Nanobody changes against the UPF0102 protein A2218_11480

The target is UPF0102 protein A2218_11480, from an unclassified member of the Elusimicrobiota: MSSSDLGRLAEDKAAEYLKTLGYKILDLRWGCPLGELDIVASEGGTMVFVEVRSRSSSSYGFPSETVTKKKQAKVIKAALSYLKAKNLKPEELRFDVIGFTGGAGEPEHIINAFEAGGYTF
The binder is a nanobody, numbered sequentially along the chain, and this is the first parent sequence: EVQLQASGGGFVQPGGSLRLSCAASGYTISDYTIGWFRQAPGKEREFVSAIGTIPSLKTYYADSVKGRFTISRDNSKNTVYLQMNSLRAEDTATYYCAPVVRISGRWYAAESDYWGQGTQVTVSS

A model of the two together, with the target as the first chain:
Amino acid sequence: MSSSDLGRLAEDKAAEYLKTLGYKILDLRWGCPLGELDIVASEGGTMVFVEVRSRSSSSYGFPSETVTKKKQAKVIKAALSYLKAKNLKPEELRFDVIGFTGGAGEPEHIINAFEAGGYTF
Amino acid sequence: EVQLQASGGGFVQPGGSLRLSCAASGYTISDYTIGWFRQAPGKEREFVSAIGTIPSLKTYYADSVKGRFTISRDNSKNTVYLQMNSLRAEDTATYYCAPVVRISGRWYAAESDYWGQGTQVTVSS
């Protein structure tokens, strides 16, 4: 199974997990020249951009702890493009990370995992 | 492109009051969350207050202005207001209004190109 296939499976699993929590899934795997968005969802009117990570072993830190500043910047830029492309003017949005370890079905969900410091929307 | 004009600044003694206005020409702002930021010389621009849209019309304030400043909007006049009471020397700044979005608990201007002109507030004895 390719790393692309594993990432897609993790994203699908994360989307189903979010649905069980009452989130509405708006888009999956949305891309633009500036970056990619794994999951775009809403929770109670807040737009939620979710980065999905997976690891094969728990001997490393939790997957959510490995989202680099460079990757965060790409996700933020993609979120800006998404809002513009969809002509959306949300009052509130946030960035979450969902991580899976060892293929287990118990995700780690980090709400507000990173900020948009230094970016103008 | 939305351009907002801030007005109503001036010179005032400590403890005084001013009312700022934020209005758009050529655009309806009722669909936008509107916020105020301020910038003093040599300091970074900081969030002051924001007001959401119908139906919630939620209001938000920086801790430094809570209880002293009141934000409101009158959509029939296409205008957002900032009533500033009990003014202090540290409120001295250029005040700007813009469409805003809240991201992970922090406030950001929707686009920097939409700042428009600010209005100067000077609090001095």
Every structure and binding effect described here is inferred by computation; none has been observed in an experiment.

In this binder, Y108->K/A110->L is predicted to boost binding. Both positions are in CDR3. In the parent sequence, Y108 packs on the target's A116 and G117 and hydrogen-bonds to the backbone of G117, while A110 pairs backbone to backbone with F121. In the new model K108 has no lasting contact, L110 only grazes L80, and the backbone bond from E111 to F121 is gone. Elsewhere, D31 now packs on K89 and V101 on E92. The gain may owe something to nonpolar L110 lying near L80, but the two changes are not separated. Both are carried forward.

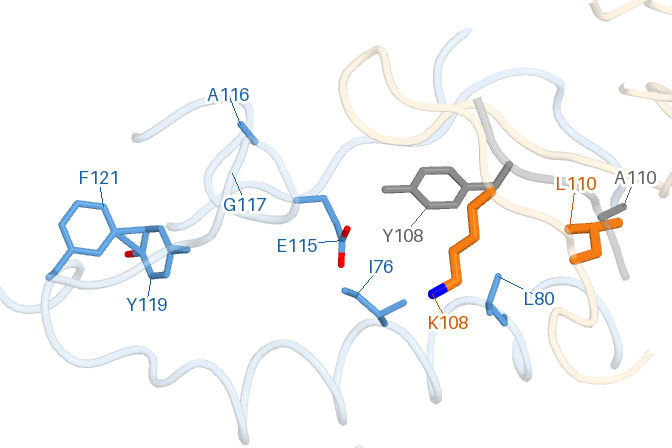
Y108->K/A110->L, with the old side chains in gray, the new ones in orange and target residues including L80, A116, G117 and F121 in blue. Here and below, any dashes link polar atoms that lie close in one sampled model; the text goes by what most predictions agree on, which may be fewer bonds.

If the binder undergoes W107->E, its complex with the target is predicted to form far less readily. W107, in CDR3, makes only light contact with the target's E91 in the parent sequence. The model finds no reliable placement for E107. A likely reason is the loss of a large aromatic side chain in favor of a smaller, charged one. The parent sequence keeps W107.

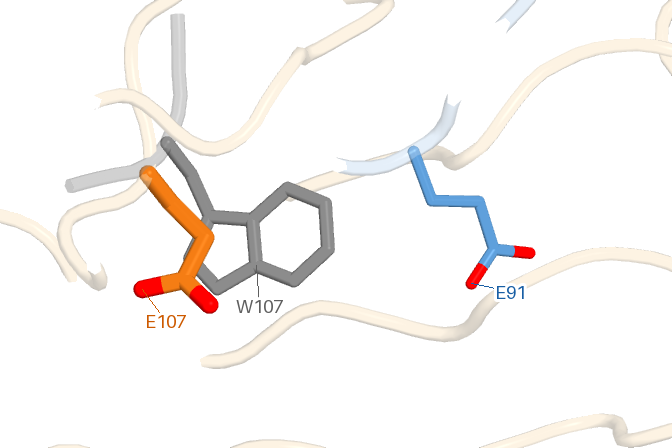
W107->E in CDR3, shown beside the target's E91.

Against the target, L110->G makes for a worse binder, by prediction. This change tests one of the CDR3 residues already carried forward. L110 lightly touches L80, on a target helix; glycine has no side chain to offer there, and its position is not modelled with confidence. The loss of nonpolar surface probably contributes. L110 stays.

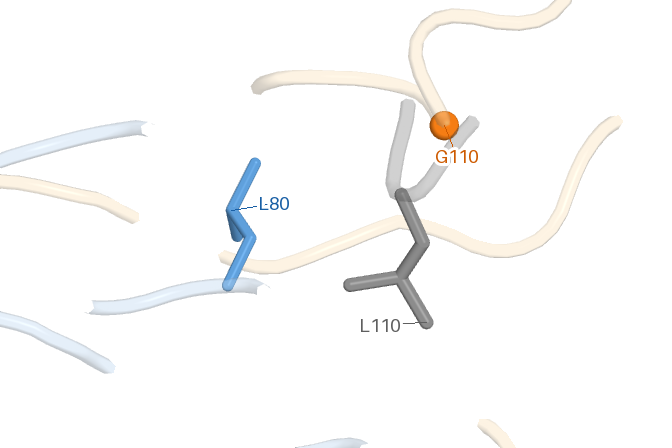
L110->G near the target's L80, with the variant laid onto the earlier design's pose.

With D31->L/R106->K in place, the binder is predicted to underperform the parent sequence by a wide margin. D31, in CDR1, packs on the target's K89, and R106, in CDR3, lies lightly against E115 and G117. Neither replacement is placed reliably. D31->L removes a negative charge beside a lysine, which may hurt, whereas R106->K keeps its positive charge. Because the changes come together, the blame cannot be divided between them. Neither is kept.

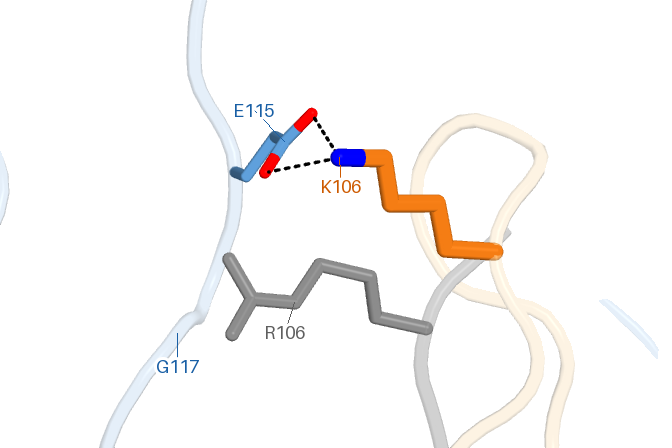
The R106->K part of the double change, near the target's E115 and G117.

In this binder, I103->L is predicted to reduce binding sharply. I103 is a CDR3 residue that packs on L93 and F95, two residues in the target's strands. Leucine is just as nonpolar and has the same number of atoms, but it branches at a different point, and the model gives it no dependable position. The side chain's shape may therefore matter here, though the contacts cannot confirm it. I103 remains.

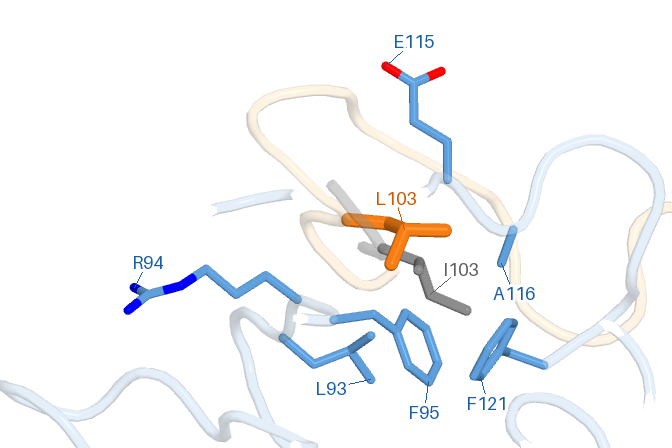
I103->L in CDR3, with nearby target residues including L93 and F95.

If the binder undergoes T53->S, its complex with the target is predicted to form more readily. Position 53 is in CDR2, and neither the threonine nor the serine has a lasting contact with the target. The visible difference is nearby: S56 gains a hydrogen bond to the target's E91. The smaller side chain may give the loop room to allow this, but that is only an inference. S53 joins the parent sequence.

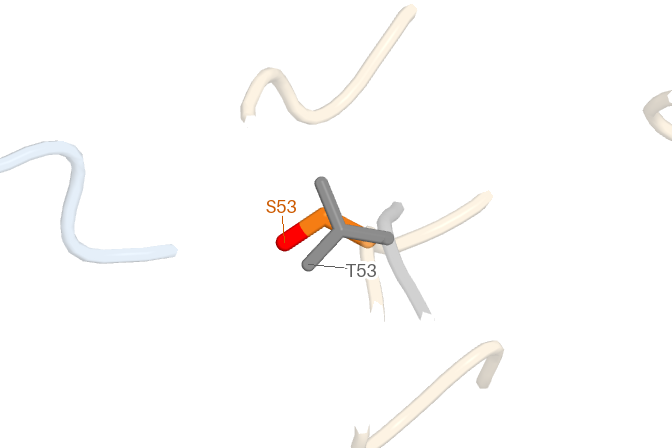
T53->S in CDR2, where no target residue is close enough to be drawn.

Against the target, W107->K makes for a far worse binder, by prediction. In the parent sequence W107 brushes E91, G118 and Y119. Lysine could in principle attract the negative charge of E91, yet the model does not place it with confidence. Since glutamate at this position also scores as a large loss, the simplest reading is that the broad aromatic side chain matters more than the sign of any charge replacing it. W107 stays.

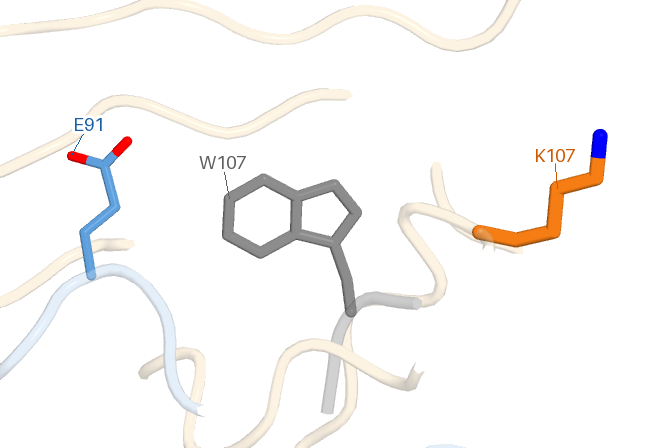
W107->K near the target's E91, with the variant laid onto the earlier design's pose.

With S104->K in place, the binder is predicted to fall far behind the parent sequence. S104, in CDR3, is small and polar, and it hydrogen-bonds to N112 in a target loop. K104 has no trustworthy position, so that bond can no longer be counted on. A long, charged side chain is probably too bulky a substitute for serine here. S104 is retained.

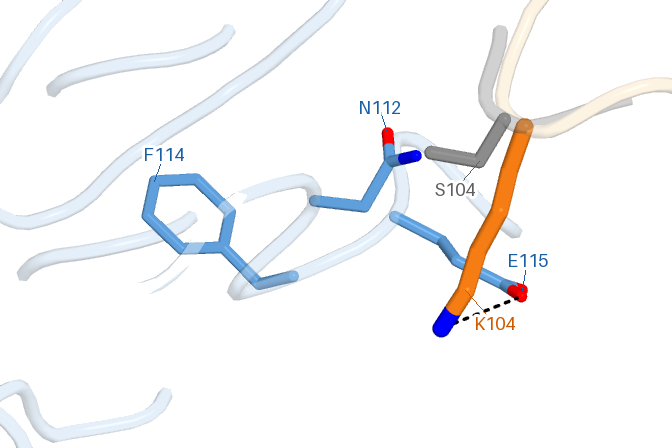
S104->K in CDR3, with the target's N112, F114 and E115.

In this binder, K108->N is predicted to leave binding about the same. In the current parent sequence, K108 does engage the target: it packs on A116, G118, Y119 and F121 and hydrogen-bonds to the backbone of G117, G118 and T120. N108 keeps only the bond to the backbone of T120, along with packing on that residue. In partial exchange, the framework residues R45 and W115 now pack on F121. These gains may offset the losses. The parent sequence keeps K108.

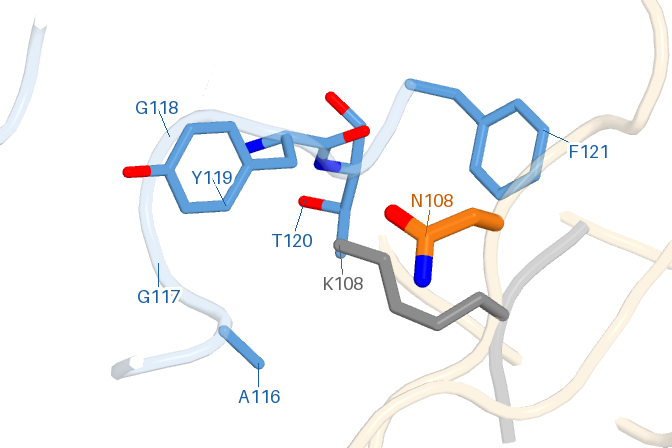
K108->N in CDR3, with the target's loop from A116 to F121.

If the binder undergoes K108->L, its complex with the target is predicted to form more readily. The lysine's packing and its hydrogen bonds to the 116-121 loop disappear, and L108 packs instead on L80, on the target's helix. The trade suggests that a nonpolar side chain against a nonpolar one is worth more here than several polar contacts. L108 is carried forward.

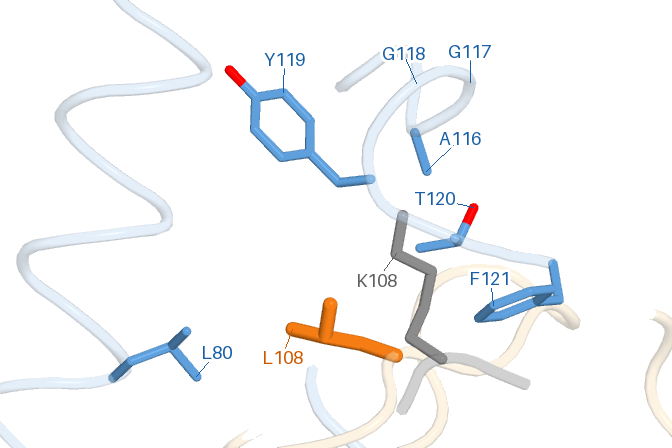
K108->L in CDR3, with the target's L80 and its loop from A116 to F121.

Against the target, I29->L makes for a worse binder, by prediction. I29 is in CDR1 and has no lasting contact with the target, and neither does L29. No contact elsewhere is seen to change, so the interface offers no explanation. I29 stays.

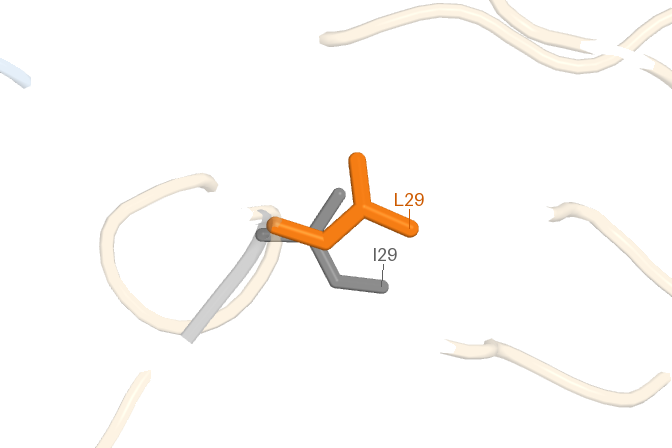
I29->L in CDR1, where no target residue is close enough to be drawn.

With G52->K/I103->F in place, the binder is predicted to underperform the parent sequence. In CDR2, G52 barely meets E91, while K52 packs on it and forms salt bridges with E91 and E92. In CDR3, F103 keeps I103's contacts with L93 and F95 and adds I76, A79, R94 and F114. Yet the binder shifts on the target, and D31 loses its packing on K89. The added contacts evidently do not pay for the new arrangement, and the pair does not show which change is at fault. Both are dropped.

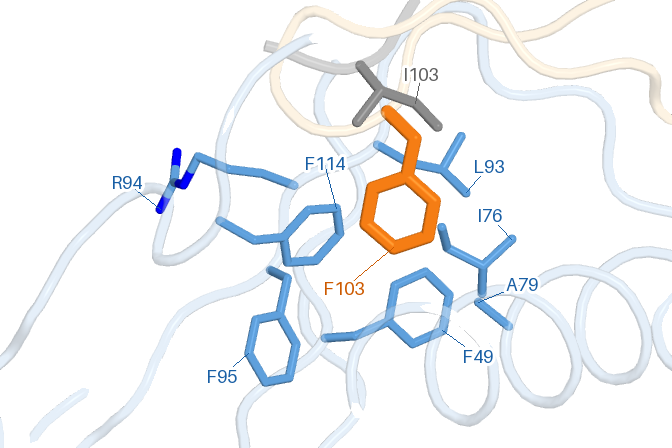
The I103->F part of the double change, with target residues including I76, L93, F95 and F114.

In this binder, S112->L is predicted to boost binding. S112, near the end of CDR3, has no lasting contact in the parent sequence. L112 packs on K77 and L80 of the target's helix and on Y119 of a loop. Around it, L108 also reaches I76, and E111 forms a salt bridge with K84. Replacing a polar side chain with a nonpolar one probably suits this largely nonpolar patch. L112 is carried forward.

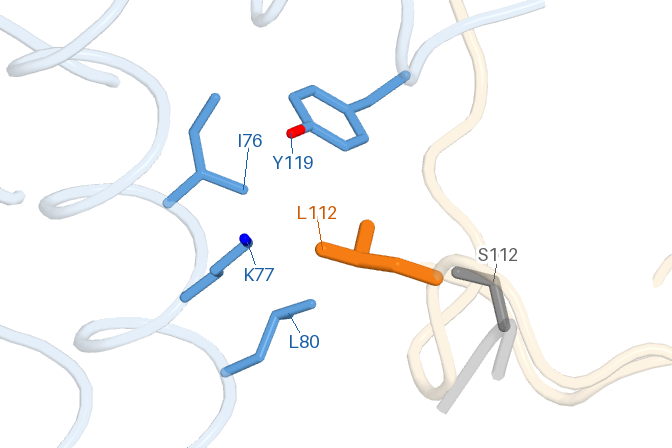
S112->L near the target's I76, K77, L80 and Y119, with the old binder laid onto the new pose.

If the binder undergoes L108->F, its complex with the target is predicted to form less readily. L108 packs on I76, L80 and Y119; F108 keeps only Y119. R106 also loses its hydrogen bond to the backbone of T120 and its packing on F121, and W107 loses a backbone bond with F121. Y60 gains a hydrogen bond to E91, but this does not make up the difference. The larger, flat aromatic ring seems to fit the patch less well than leucine. L108 stays.

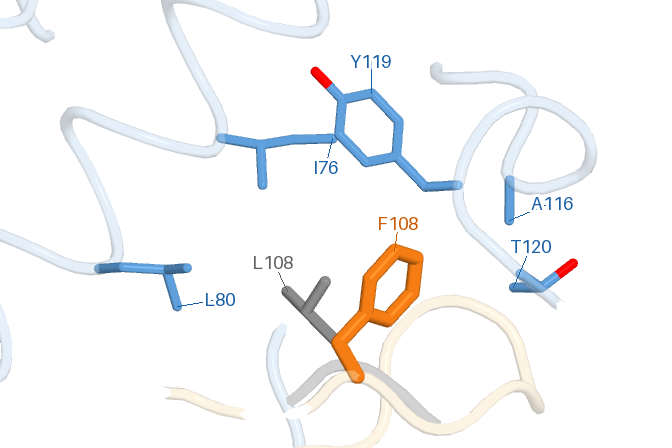
L108->F in CDR3, with the target's I76, L80, A116, Y119 and T120.

Against the target, V101->W makes for a far worse binder, by prediction. V101, in CDR3, packs on P90, E91, E92 and L93. W101 keeps L93 and reaches L80, but it gives up the other three. Also lost are the S56 hydrogen bond to E91, the R106 bond to the backbone of T120 and the E111 salt bridge with K84. Tryptophan is probably too large for this spot. V101 remains.

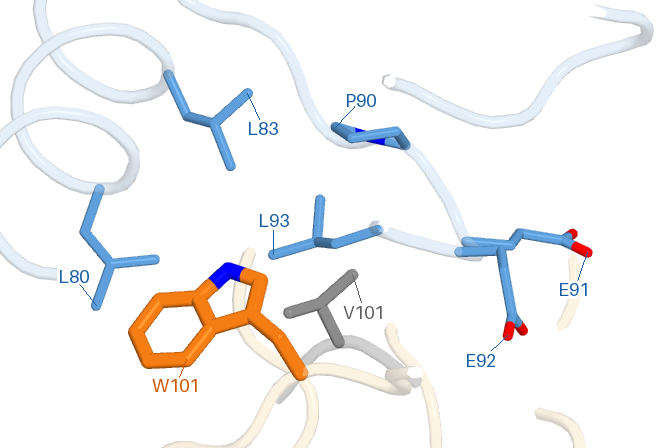
V101->W in CDR3, with target residues including L80, P90, E91, E92 and L93.

With L110->P in place, the binder is predicted to trail the parent sequence by a wide margin. L110 lightly touches L80 and L83. P110 packs on L80, so contact with that residue is not what is missing. Instead, L112 loses its packing on K77 and L80. Proline's stiff backbone may disturb this part of CDR3. L110 is kept.

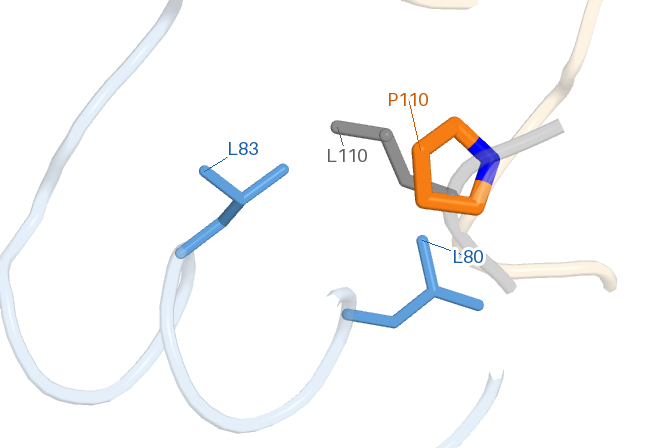
L110->P in CDR3, with the target's L80 and L83.

In this binder, G52->K is predicted to reduce binding sharply. K52 packs on E91 and forms a salt bridge with it, and D31 gains one with K89. However, the binder shifts: Y32 loses its packing on K89, and the framework residues F37 and R45 lose theirs on F121. The new charge pairs apparently cost more than they return. The parent sequence keeps G52.

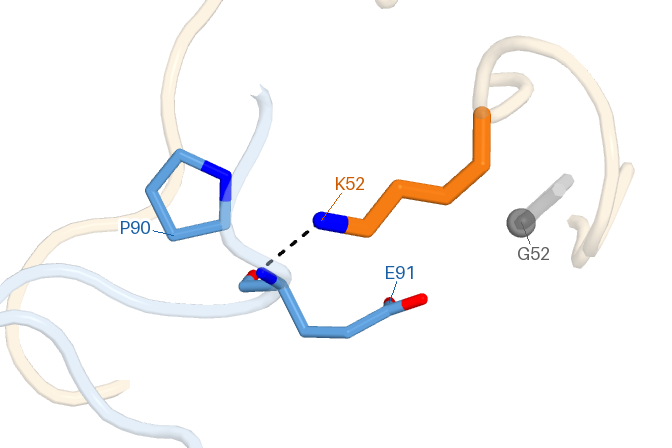
G52->K in CDR2, with the target's P90 and E91.

If the binder undergoes A109->V, its complex with the target is predicted to form more readily. A109, in CDR3, only grazes L80; V109 grazes both L80 and F121. In CDR2, S53 now hydrogen-bonds to E91 through both its backbone and its side chain, while L112 loses its packing on K77. The slightly larger nonpolar side chain may help a little directly, but the contacts do not show how it brings about the change at S53. V109 is carried forward.

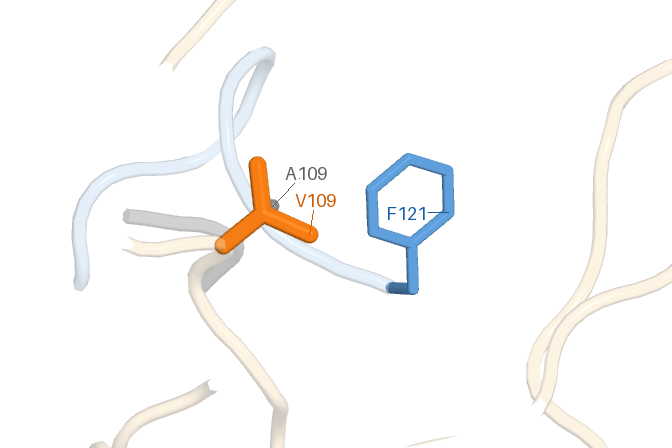
A109->V in CDR3, near the target's F121.

The overall best design carries T53->S, Y108->L, A109->V, A110->L and S112->L relative to the first sequence, and is predicted to bind far better than it: EVQLQASGGGFVQPGGSLRLSCAASGYTISDYTIGWFRQAPGKEREFVSAIGSIPSLKTYYADSVKGRFTISRDNSKNTVYLQMNSLRAEDTATYYCAPVVRISGRWLVLELDYWGQGTQVTVSS

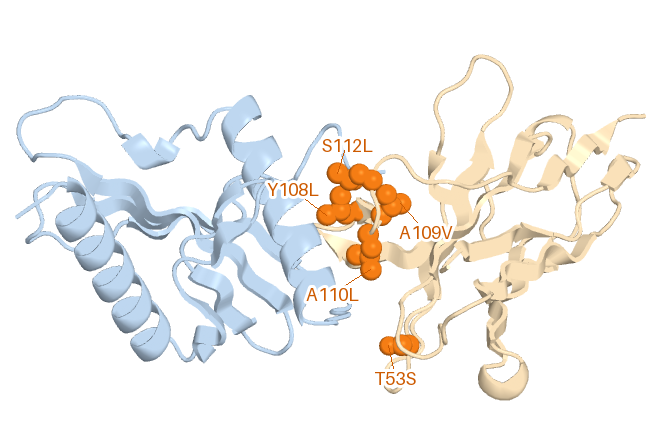
The whole complex, with the target in pale blue, the binder in pale orange and the side chains that differ from the first sequence as orange spheres.

The predictions favor a binder that covers the target's nonpolar patch, I76, L80 and Y119, with fitted aliphatic side chains from CDR3. Leucine suits position 108 better than lysine or phenylalanine, and leucine at 112 outdoes serine. Leucine at 110 is favored over glycine and proline, although its original gain over alanine came alongside another change. Valine at 109 is a further modest enlargement that the predictions reward.

Next to this patch, I103 should stay to meet L93 and F95: leucine fares much worse, and phenylalanine was tried only together with G52->K. V101 should stay small enough to lie along P90 to L93. W107 calls for its aromatic side chain, since either charge in its place is predicted to be costly. S104 should remain small and polar for N112. F121 is best left to the framework residues F37, R45, F47 and W115, together with R106.

At the charged edge, E91 is well served by the short polar side chains of S53 and S56, R102 pairs with E92, and E111 pairs with K84. D31 and R106 are best left alone, though their separate contributions are unresolved. Avoid lysine at 52: its salt bridge with E91 comes with a shifted, weaker predicted complex. I29 is also best kept, for reasons the contacts do not reveal. Overall, a new contact is worth having only if the rest of the interface stays in place.